# Editing a helical minibinder against a DUF806 family protein

The surface covered by this binder lay across several strands of a DUF806 family protein from Levilactobacillus, along with a short helical stretch and nearby loops. It was a polar patch, rich in glutamate, aspartate, serine and threonine. The binder was a 78-residue minibinder that faced it mainly with helix 1 and helix 3.

Target sequence: MALPTIEVSKILESVPWINAVYTGLLPEDASANTTDTIALVTESTTELDVWGNDTFNAATYGVEIEIFYALSFDQDVGDLEIQLMKELESKGWRITTARAHSIDPDTGQSTKVIYVAKNKLI

Starting binder: SSEAFLEAYYDERRAFQRLVRRVRRRLGLEGSVDVPAFRAELERIRRAAERLFERYPERSRERELLERQYEQILALLQ

Backbone model:
């Protein structure tokens, strides 16, 4: 079974308007890069799905996607983000939260945070 | 409640992630950072996270995830 963050990162790597995808942390050069649109994929939660009185049989794996838009990004982010969320759903990742866009105070980049989750049998 | 926890936890994640990015960006652009200032900020964020997990002691996985971020920043500030 692939790690949840790796599974999600592979989906994002197929997205043409995302120039680079990282898991875990951004390296120094990526942290300084404001000319590309960059995604960071990290583990957010793991919850045990306990139902019934006598057994535990699933876990929910939460993953955070943070997108740092290039300063020069000129496409319709609303449409693109909807398409991205639909693609994630088509691969079995439920959208649990999509936070409002915010401005990175250090770089001026628009940023978007999306939380996704997938149940897996155990 | 799970909603109250997740909202506060996501805020703490943002605080750590923003600090990590700022440290790594400064290292990438300038080769050094103001270690005492970043340590002070890190300790403020750490204390806020500790208060969260005093209220939600069962959330051990999320606590571990934030502790990893704390350790990442400490390593950068050596």
């Amino acid at each position: 079974m692939a790690l949840p963050t790796i599974e999600v990162s592979k989906i994002l790597e197929s997205v043409p308007w995302i120039n680079a995808v990282y898991t875990g942390l951004l390296p120094e050069d990526a942290s300084a890069n404001t000319t590309d649109t960059i995604a960071l994929v990290t583990e957010s939660t793991t919850e045990l799905d306990v139902w019934g009185n006598d057994t535990f049989n699933a876990a929910t794996y939460g993953v955070e996607i943070e997108i740092f838009y290039a300063l020069s990004f000129d496409q319709d982010v609303g449409d693109l983000e909807i398409q991205l969320m639909k693609e994630l759903e088509s691969k079995g990742w439920r959208i649990t939260t999509a936070r409002a866009h915010s401005i990175d105070p250090d770089t001026g980049q628009s940023t978007k945070v999306i939380y996704v989750a997938k149940n897996k049998l155990i | 409640s799970s909603e109250a926890f997740l909202e506060a936890y996501y805020d703490e994640r943002r605080a750590f992630q923003r600090l990590v990015r700022r440290v790594r960006r400064r290292l990438g652009l300038e080769g050094s950072v103001d270690v005492p200032a970043f340590r002070a900020e890190l300790e403020r964020i750490r204390r806020a996270a500790e208060r969260l997990f005093e209220r939600y002691p069962e959330r051990s996985r999320e606590r571990e995830l934030l502790e990893r971020q704390y350790e990442q920043i400490l390593a950068l500030l050596q």

All structures and binding effects here are model predictions, and none was measured in an experiment. In each round, a script edited the baseline, meaning the best design so far. Every edited residue belonged to the binder.

## Round 1: Y9->F

Y9->F, compared with the starting baseline, was predicted to reduce affinity for the target. In helix 1, Y9 had hydrogen-bonded to the backbone of target S44. Phenylalanine keeps the ring but lacks the hydroxyl needed for that bond. This may explain the result, though the variant could not be placed reliably on the target. The edit was dropped.

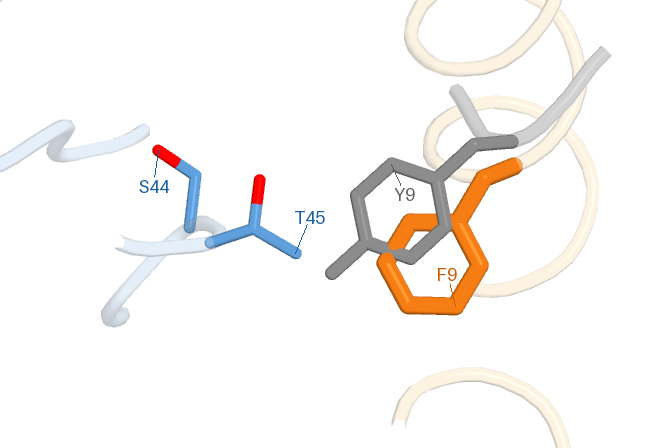
Y9->F near target S44 and T45, with the old side chain in gray, the new one in orange and target residues in blue. Throughout, dashed lines are the polar contacts of just the one model drawn; a bond that most other predictions lack is treated as absent in the text.

## Round 2: F16->M

Here's what F16->M did to this binder: it lowered predicted affinity. F16, in helix 1, had no lasting contact with the target, and the variant's position was uncertain, so the contacts offered no explanation. The baseline kept F16.

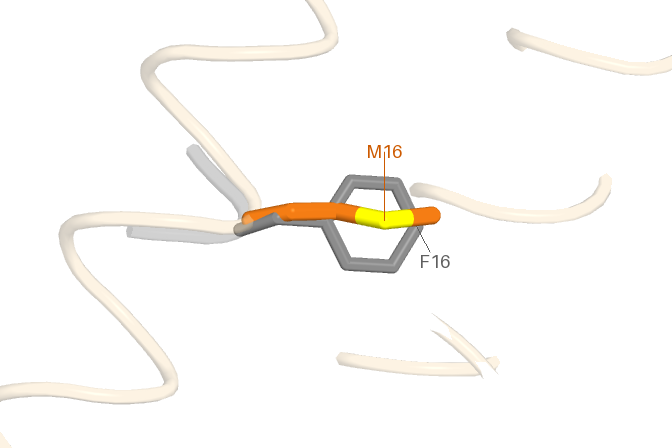
F16->M, with no target residue near enough to be drawn.

## Round 3: L65->M

Note on L65->M: modelled binding went down. L65, in helix 3, had rested against target E43 and S44. The more flexible methionine may have fitted that strand less well than branched leucine, but there was no dependable pose to check. Leucine stayed.

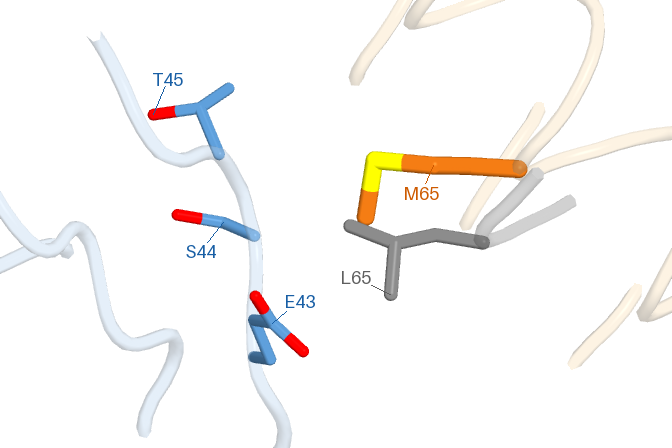
L65->M beside target E43, S44 and T45.

## Round 4: R59->H

Adding R59->H to the binder was expected to make binding much weaker. From a binder loop, R59 had formed a salt bridge with target E47. Histidine is shorter and mostly uncharged, so it probably could not sustain that pairing. No clear binding mode emerged, and the edit was discarded.

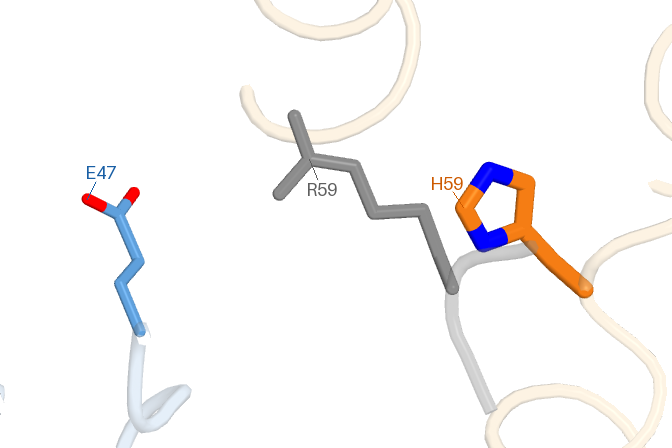
R59->H beside target E47.

## Round 5: R18->N and E62->K

R18->N with E62->K, compared with the baseline, was predicted to reduce affinity sharply. R18 in helix 1 had leaned on target P105, while E62 in helix 3 had touched target T45 and sat near the like-charged E47. Lysine might seem a better neighbor for that acid, but the variant had no trustworthy pose. The effects of the two edits could not be separated, and neither was kept.

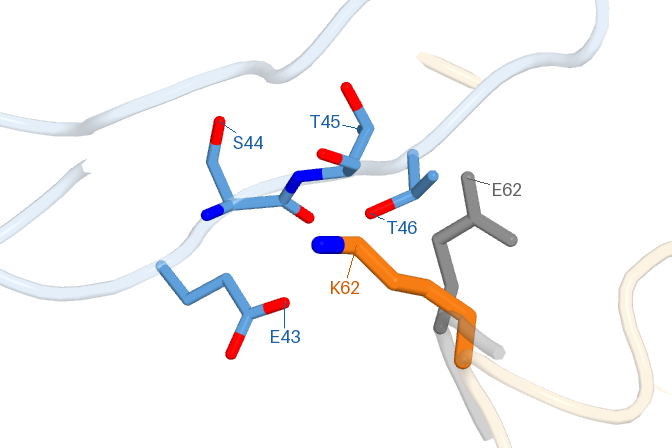
E62->K near target E43, S44, T45 and T46, with the variant laid onto the earlier design's pose.

## Round 6: R24->Y

Here's what R24->Y did: it lowered computed affinity. R24, in helix 1, had lain against target L25 and E28 and hydrogen-bonded to the backbone of L26. A rigid tyrosine may have been unable to reach that backbone as arginine did, although the variant's placement was unresolved. The baseline did not change.

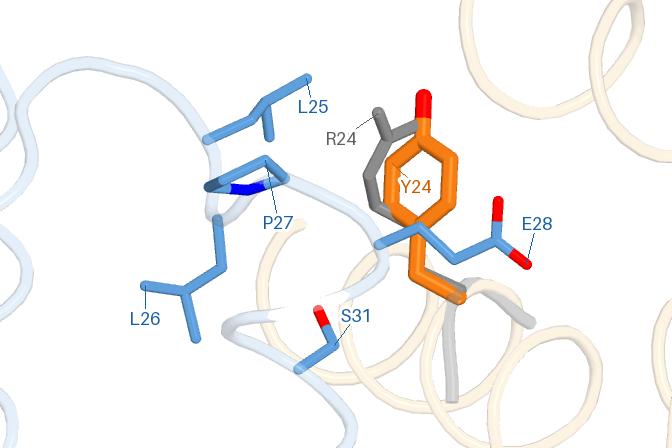
R24->Y beside target L25, L26, P27, E28 and S31.

## Round 7: E62->Q

Note on E62->Q: predicted binding stayed about the same. Glutamine removed the negative charge near target E47 and hydrogen-bonded to target T45, which E62 had simply touched. Binder R18 also gained a hydrogen bond to target S102. These changes looked favorable but brought no clear advantage, so the starting design remained the baseline.

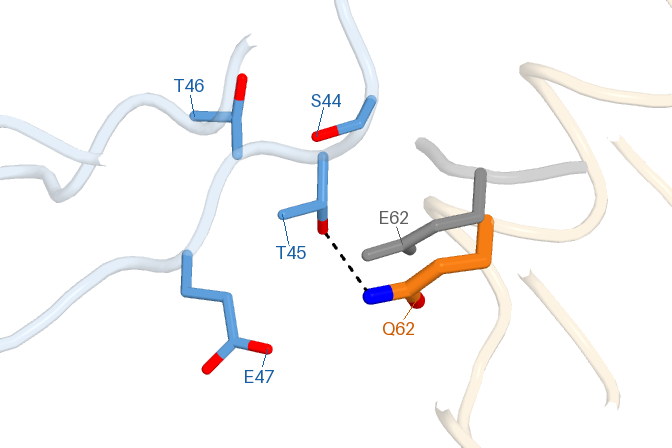
E62->Q beside target S44, T45, T46 and E47.

## Round 8: L29->E and R61->F

Adding L29->E and R61->F was expected to make binding tighter. In helix 1, L29 had touched target A32, whereas E29 found no steady partner. In helix 3, position 61 traded a salt bridge with target E43 for packing against T45 and T46, threonines whose methyl groups can suit an aromatic ring.

Elsewhere, hydrogen bonds appeared from binder Q17 to target E64, from R18 to target S102, and from R21 to the backbone of target S31. Neither edit was tested alone, so the credit belonged to the pair. Both entered the baseline.

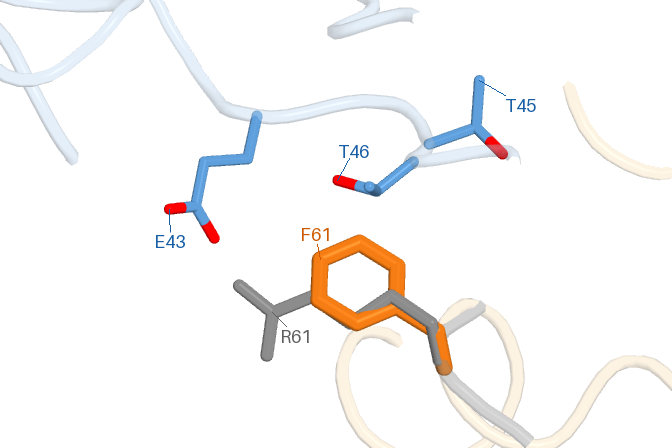
R61->F beside target E43, T45 and T46.

## Round 9: Q17->H

Q17->H, compared with the new baseline, was predicted to enhance affinity greatly. Midway along helix 1, Q17 had hydrogen-bonded to target T42 and E64. H17 kept the bond to E64 and settled against T42. Histidine offers a flat ring and a hydrogen-bonding group on a less flexible side chain, which may have suited these polar strands. The edit was carried forward.

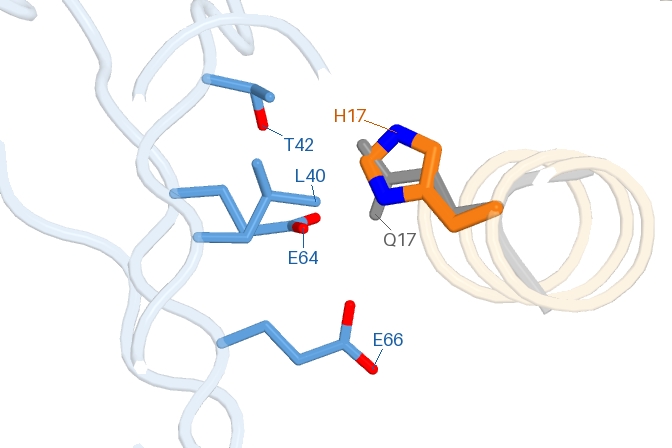
Q17->H among target L40, T42, E64 and E66.

## Round 10: R14->E

Here's what R14->E did to this binder: it lowered predicted affinity steeply. In this baseline, R14 of helix 1 had no steady target contact. E14 formed a salt bridge with target R99, touched V113 and hydrogen-bonded to Y115, but it also sat near the negative charge of target E64.

Meanwhile, binder R18, R21 and R68 lost their respective links to target S102, the S31 backbone and E43. Repulsion and those losses may have outweighed the new contacts. R14 stayed.

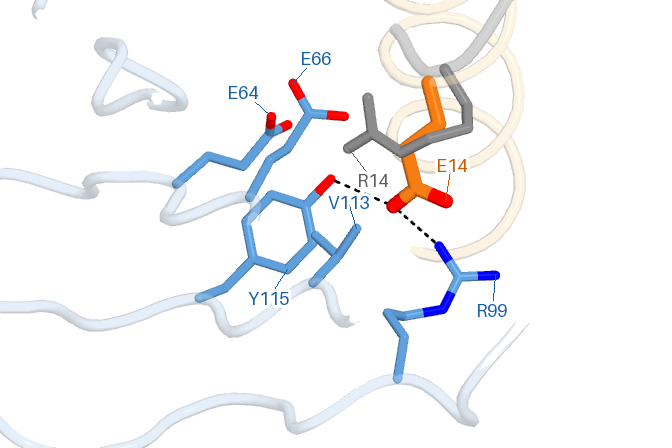
R14->E among target E64, E66, R99, V113 and Y115.

## Round 11: R13->H and R21->N

Note on R13->H with R21->N: modelled binding went far down. Both helix 1 arginines had sat in polar networks, with R13 salt-bridged to target E64 and R21 to target D104. The replacements gave up reach and charge, a plausible cause, but the variant had no convincing pose and neither edit could be singled out. Both were dropped.

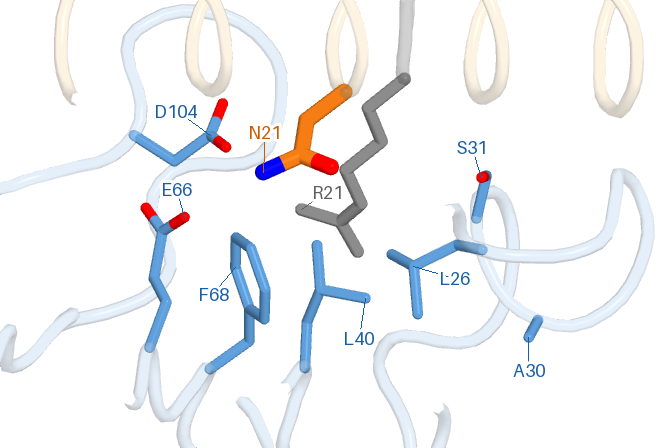
R21->N near target L26, S31, F68 and D104.

## Round 12: R13->K

Adding R13->K was expected to make binding much weaker. Yet lysine reproduced arginine's contacts: hydrogen bonds to target T42 and the E43 backbone, packing against S44 and E64, and the salt bridge with E64. Elsewhere, binder Y9 gained contact with target T45, and binder E7 lost its salt bridge with target R99.

The local contacts did not explain so large a change, though arginine's broad, flat tip may have held them in better geometry. R13 was retained.

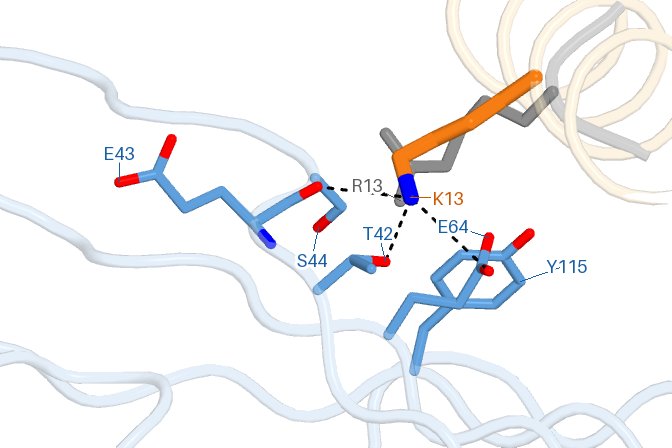
R13->K among target T42, E43, S44, E64 and Y115.

## Round 13: G28->Y

G28->Y, compared with the baseline, was predicted to enhance affinity. Near the end of helix 1, glycine had only grazed target E28. Tyrosine lay across target E28, D29 and A32, probably covering a part of the target's helix that glycine had left open. Binder R68 lost its salt bridge with target E43, but the edit still joined the baseline.

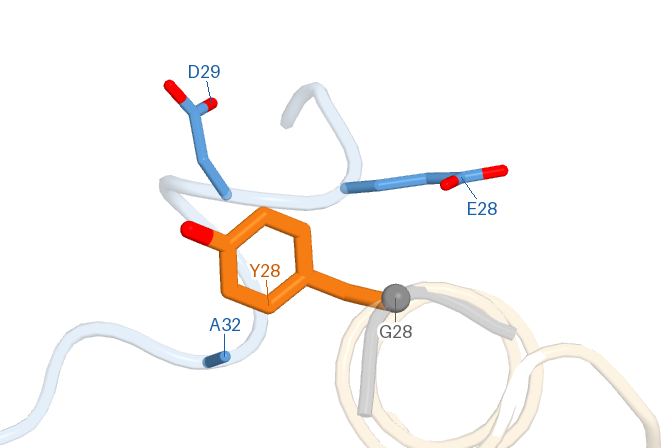
G28->Y beside target E28, D29 and A32.

## Round 14: R13->K and R24->Y

Here's what R13->K and R24->Y did together: they lowered computed affinity. K13 kept most of arginine's contacts but no longer rested on target S44. Y24 still touched target E28 but lacked the bond to the L26 backbone. Binder R18 also lost its hydrogen bonds to target S102 and the I103 backbone. Each edit had fared poorly alone on an earlier baseline, and the pair was not kept.

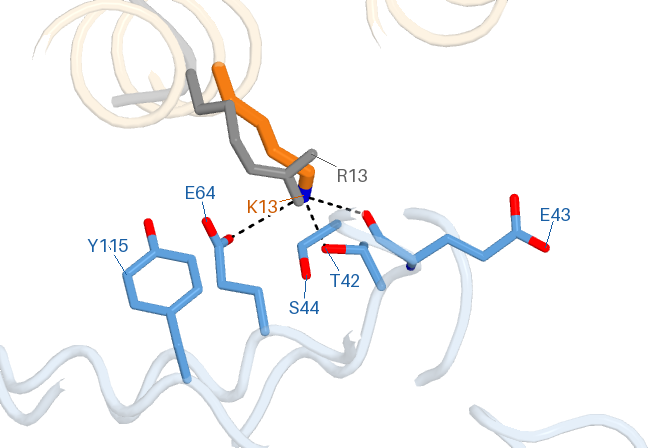
R13->K near target T42, E43, S44, E64 and Y115.

## Round 15: R14->E and R24->Y

Note on R14->E with R24->Y: predicted binding fell sharply. R14 now sat near the like-charged target R99. Glutamate turned that into a salt bridge and again reached target V113 and Y115, but also approached the acidic E64. Y24 once more missed the backbone of target L26.

Binder R18 lost its bonds to target S102 and I103, and R21 its bond to the backbone of target N33. As in round 10, a new salt bridge apparently could not offset the wider disruption. The baseline stood.

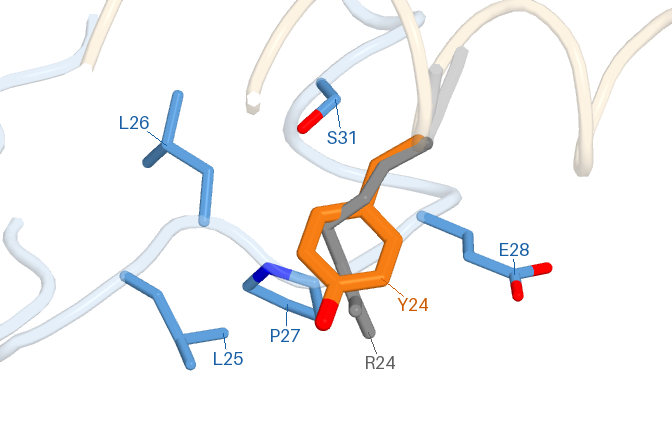
R24->Y near target L25, L26, P27, E28 and S31.

## Round 16: R22->E

Adding R22->E was expected to make binding far weaker. R22, in helix 1, had lain against target D106 and formed a salt bridge with it. E22 made no lasting contact, and the binder shifted, losing the hydrogen bonds from R18 to target S102 and I103 and from R21 to target N33. Placing an acid opposite an acidic loop probably pushed the two apart. The edit was rejected.

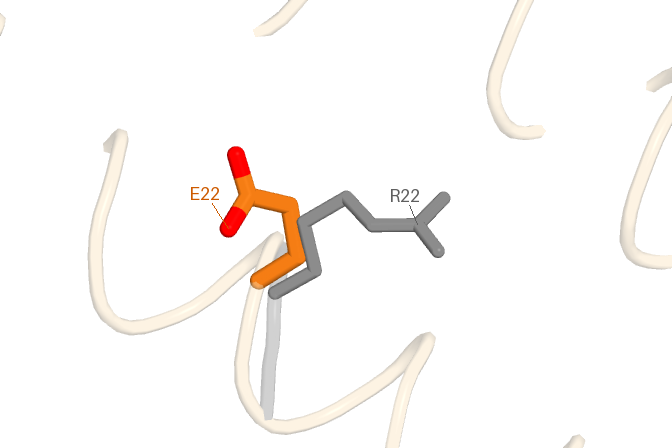
R22->E, with the old binder laid onto the new pose and no target residue near enough to be drawn.

## Round 17: R13->A

R13->A, compared with the baseline, was predicted to reduce affinity greatly. Alanine, short and nonpolar, lost the whole network with target T42, E43, S44 and E64. Binder R18 also let go of target I103 and P105. Binder Y9, R24 and R68 picked up contacts with target T45, L25 and E43, respectively, but these seemed unable to compensate. Arginine stayed.

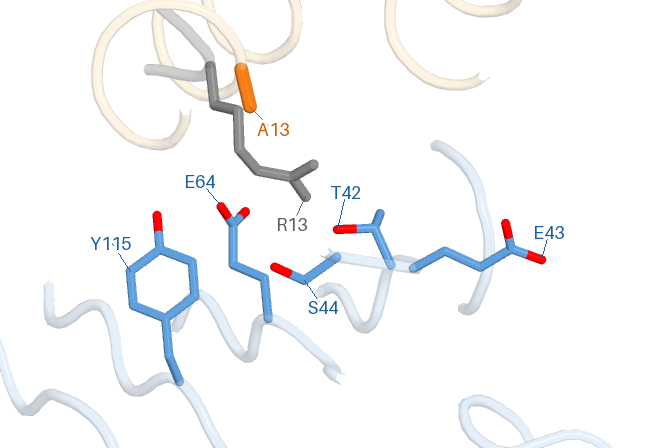
R13->A among target T42, E43, S44, E64 and Y115.

## Round 18: R21->I

Here's what R21->I did to this binder: it lowered modelled affinity substantially. Isoleucine preserved the packing against target L26, S31 and F68. It could not form arginine's salt bridge with target D104 or its hydrogen bonds to Q109 and the S31 and N33 backbones.

Binder R25 gained links to target S31 and D106, while R18 lost those to target I103 and P105. Packing alone appeared insufficient at position 21, and the edit was dropped.

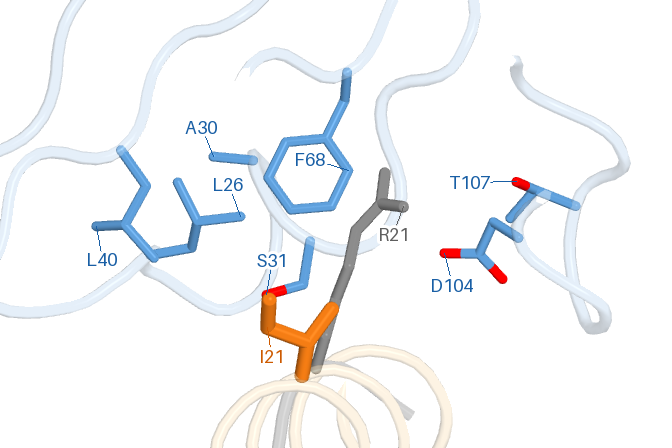
R21->I near target L26, S31, F68 and D104.

## Round 19: R21->Q

Note on R21->Q: predicted binding went down a long way. Of arginine's contacts, glutamine retained only the one with target F68. Binder R25 gained a bond to the target's S31 backbone and salt bridges with D104 and D106, while R18 again lost target I103 and P105. A shorter, neutral polar group apparently could not replace arginine, even with a neighbor taking over D104. R21 stayed.

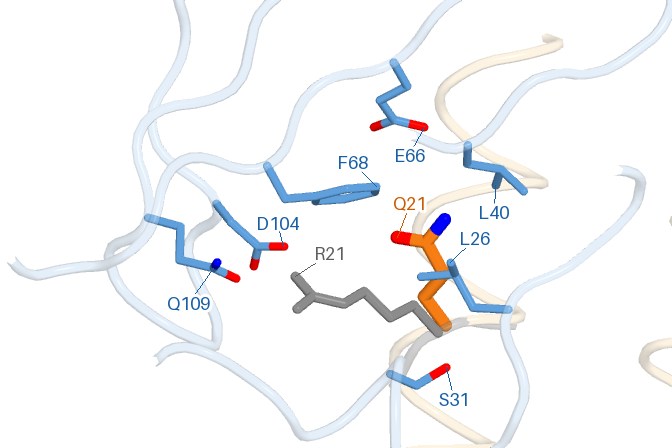
R21->Q near target L26, S31, F68, D104 and Q109.

## The resulting design

The best design came from round 13 and carried Q17->H, G28->Y, L29->E and R61->F. It was predicted to bind far better than the start, with a confidently modelled interface.

Final binder: SSEAFLEAYYDERRAFHRLVRRVRRRLYEEGSVDVPAFRAELERIRRAAERLFERYPERSFERELLERQYEQILALLQ

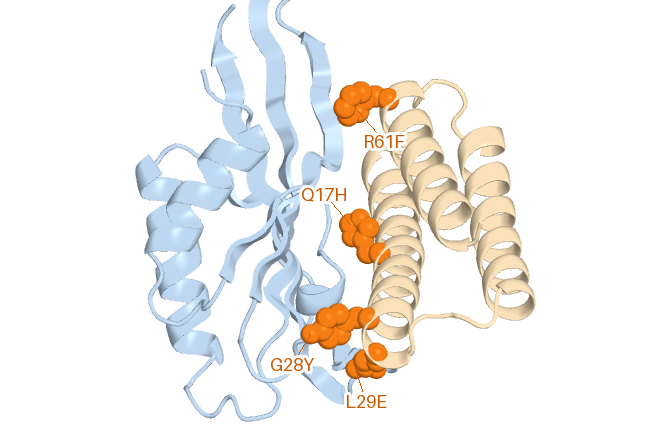
The whole final complex, with the target in pale blue, the binder in pale orange and side chains that differ from the start as orange spheres.

## What this target wants from a binder

The predictions favored long, positive side chains along helix 1, facing the target's acids. Binder R13 paired with target E64, R21 with target D104, and R22 with target D106. Even lysine was a poor substitute at position 13. Arginine was also preferred over tyrosine at 24, where it reached the target's L26 backbone, and over histidine at 59, opposite target E47.

Around those anchors, the predictions favored rings in particular places: histidine at 17 by target E64, and tyrosine at 28 on the target's short helix. Phenylalanine at 61, against target T45 and T46, was supported only in combination with glutamate at 29. The original Y9, F16 and L65 each fared better than the one replacement tried.

The changes to avoid, by these predictions, were glutamate at binder positions 14 or 22, shorter side chains at 13 or 21, and swaps that gave up hydrogen bonds to the target's backbone.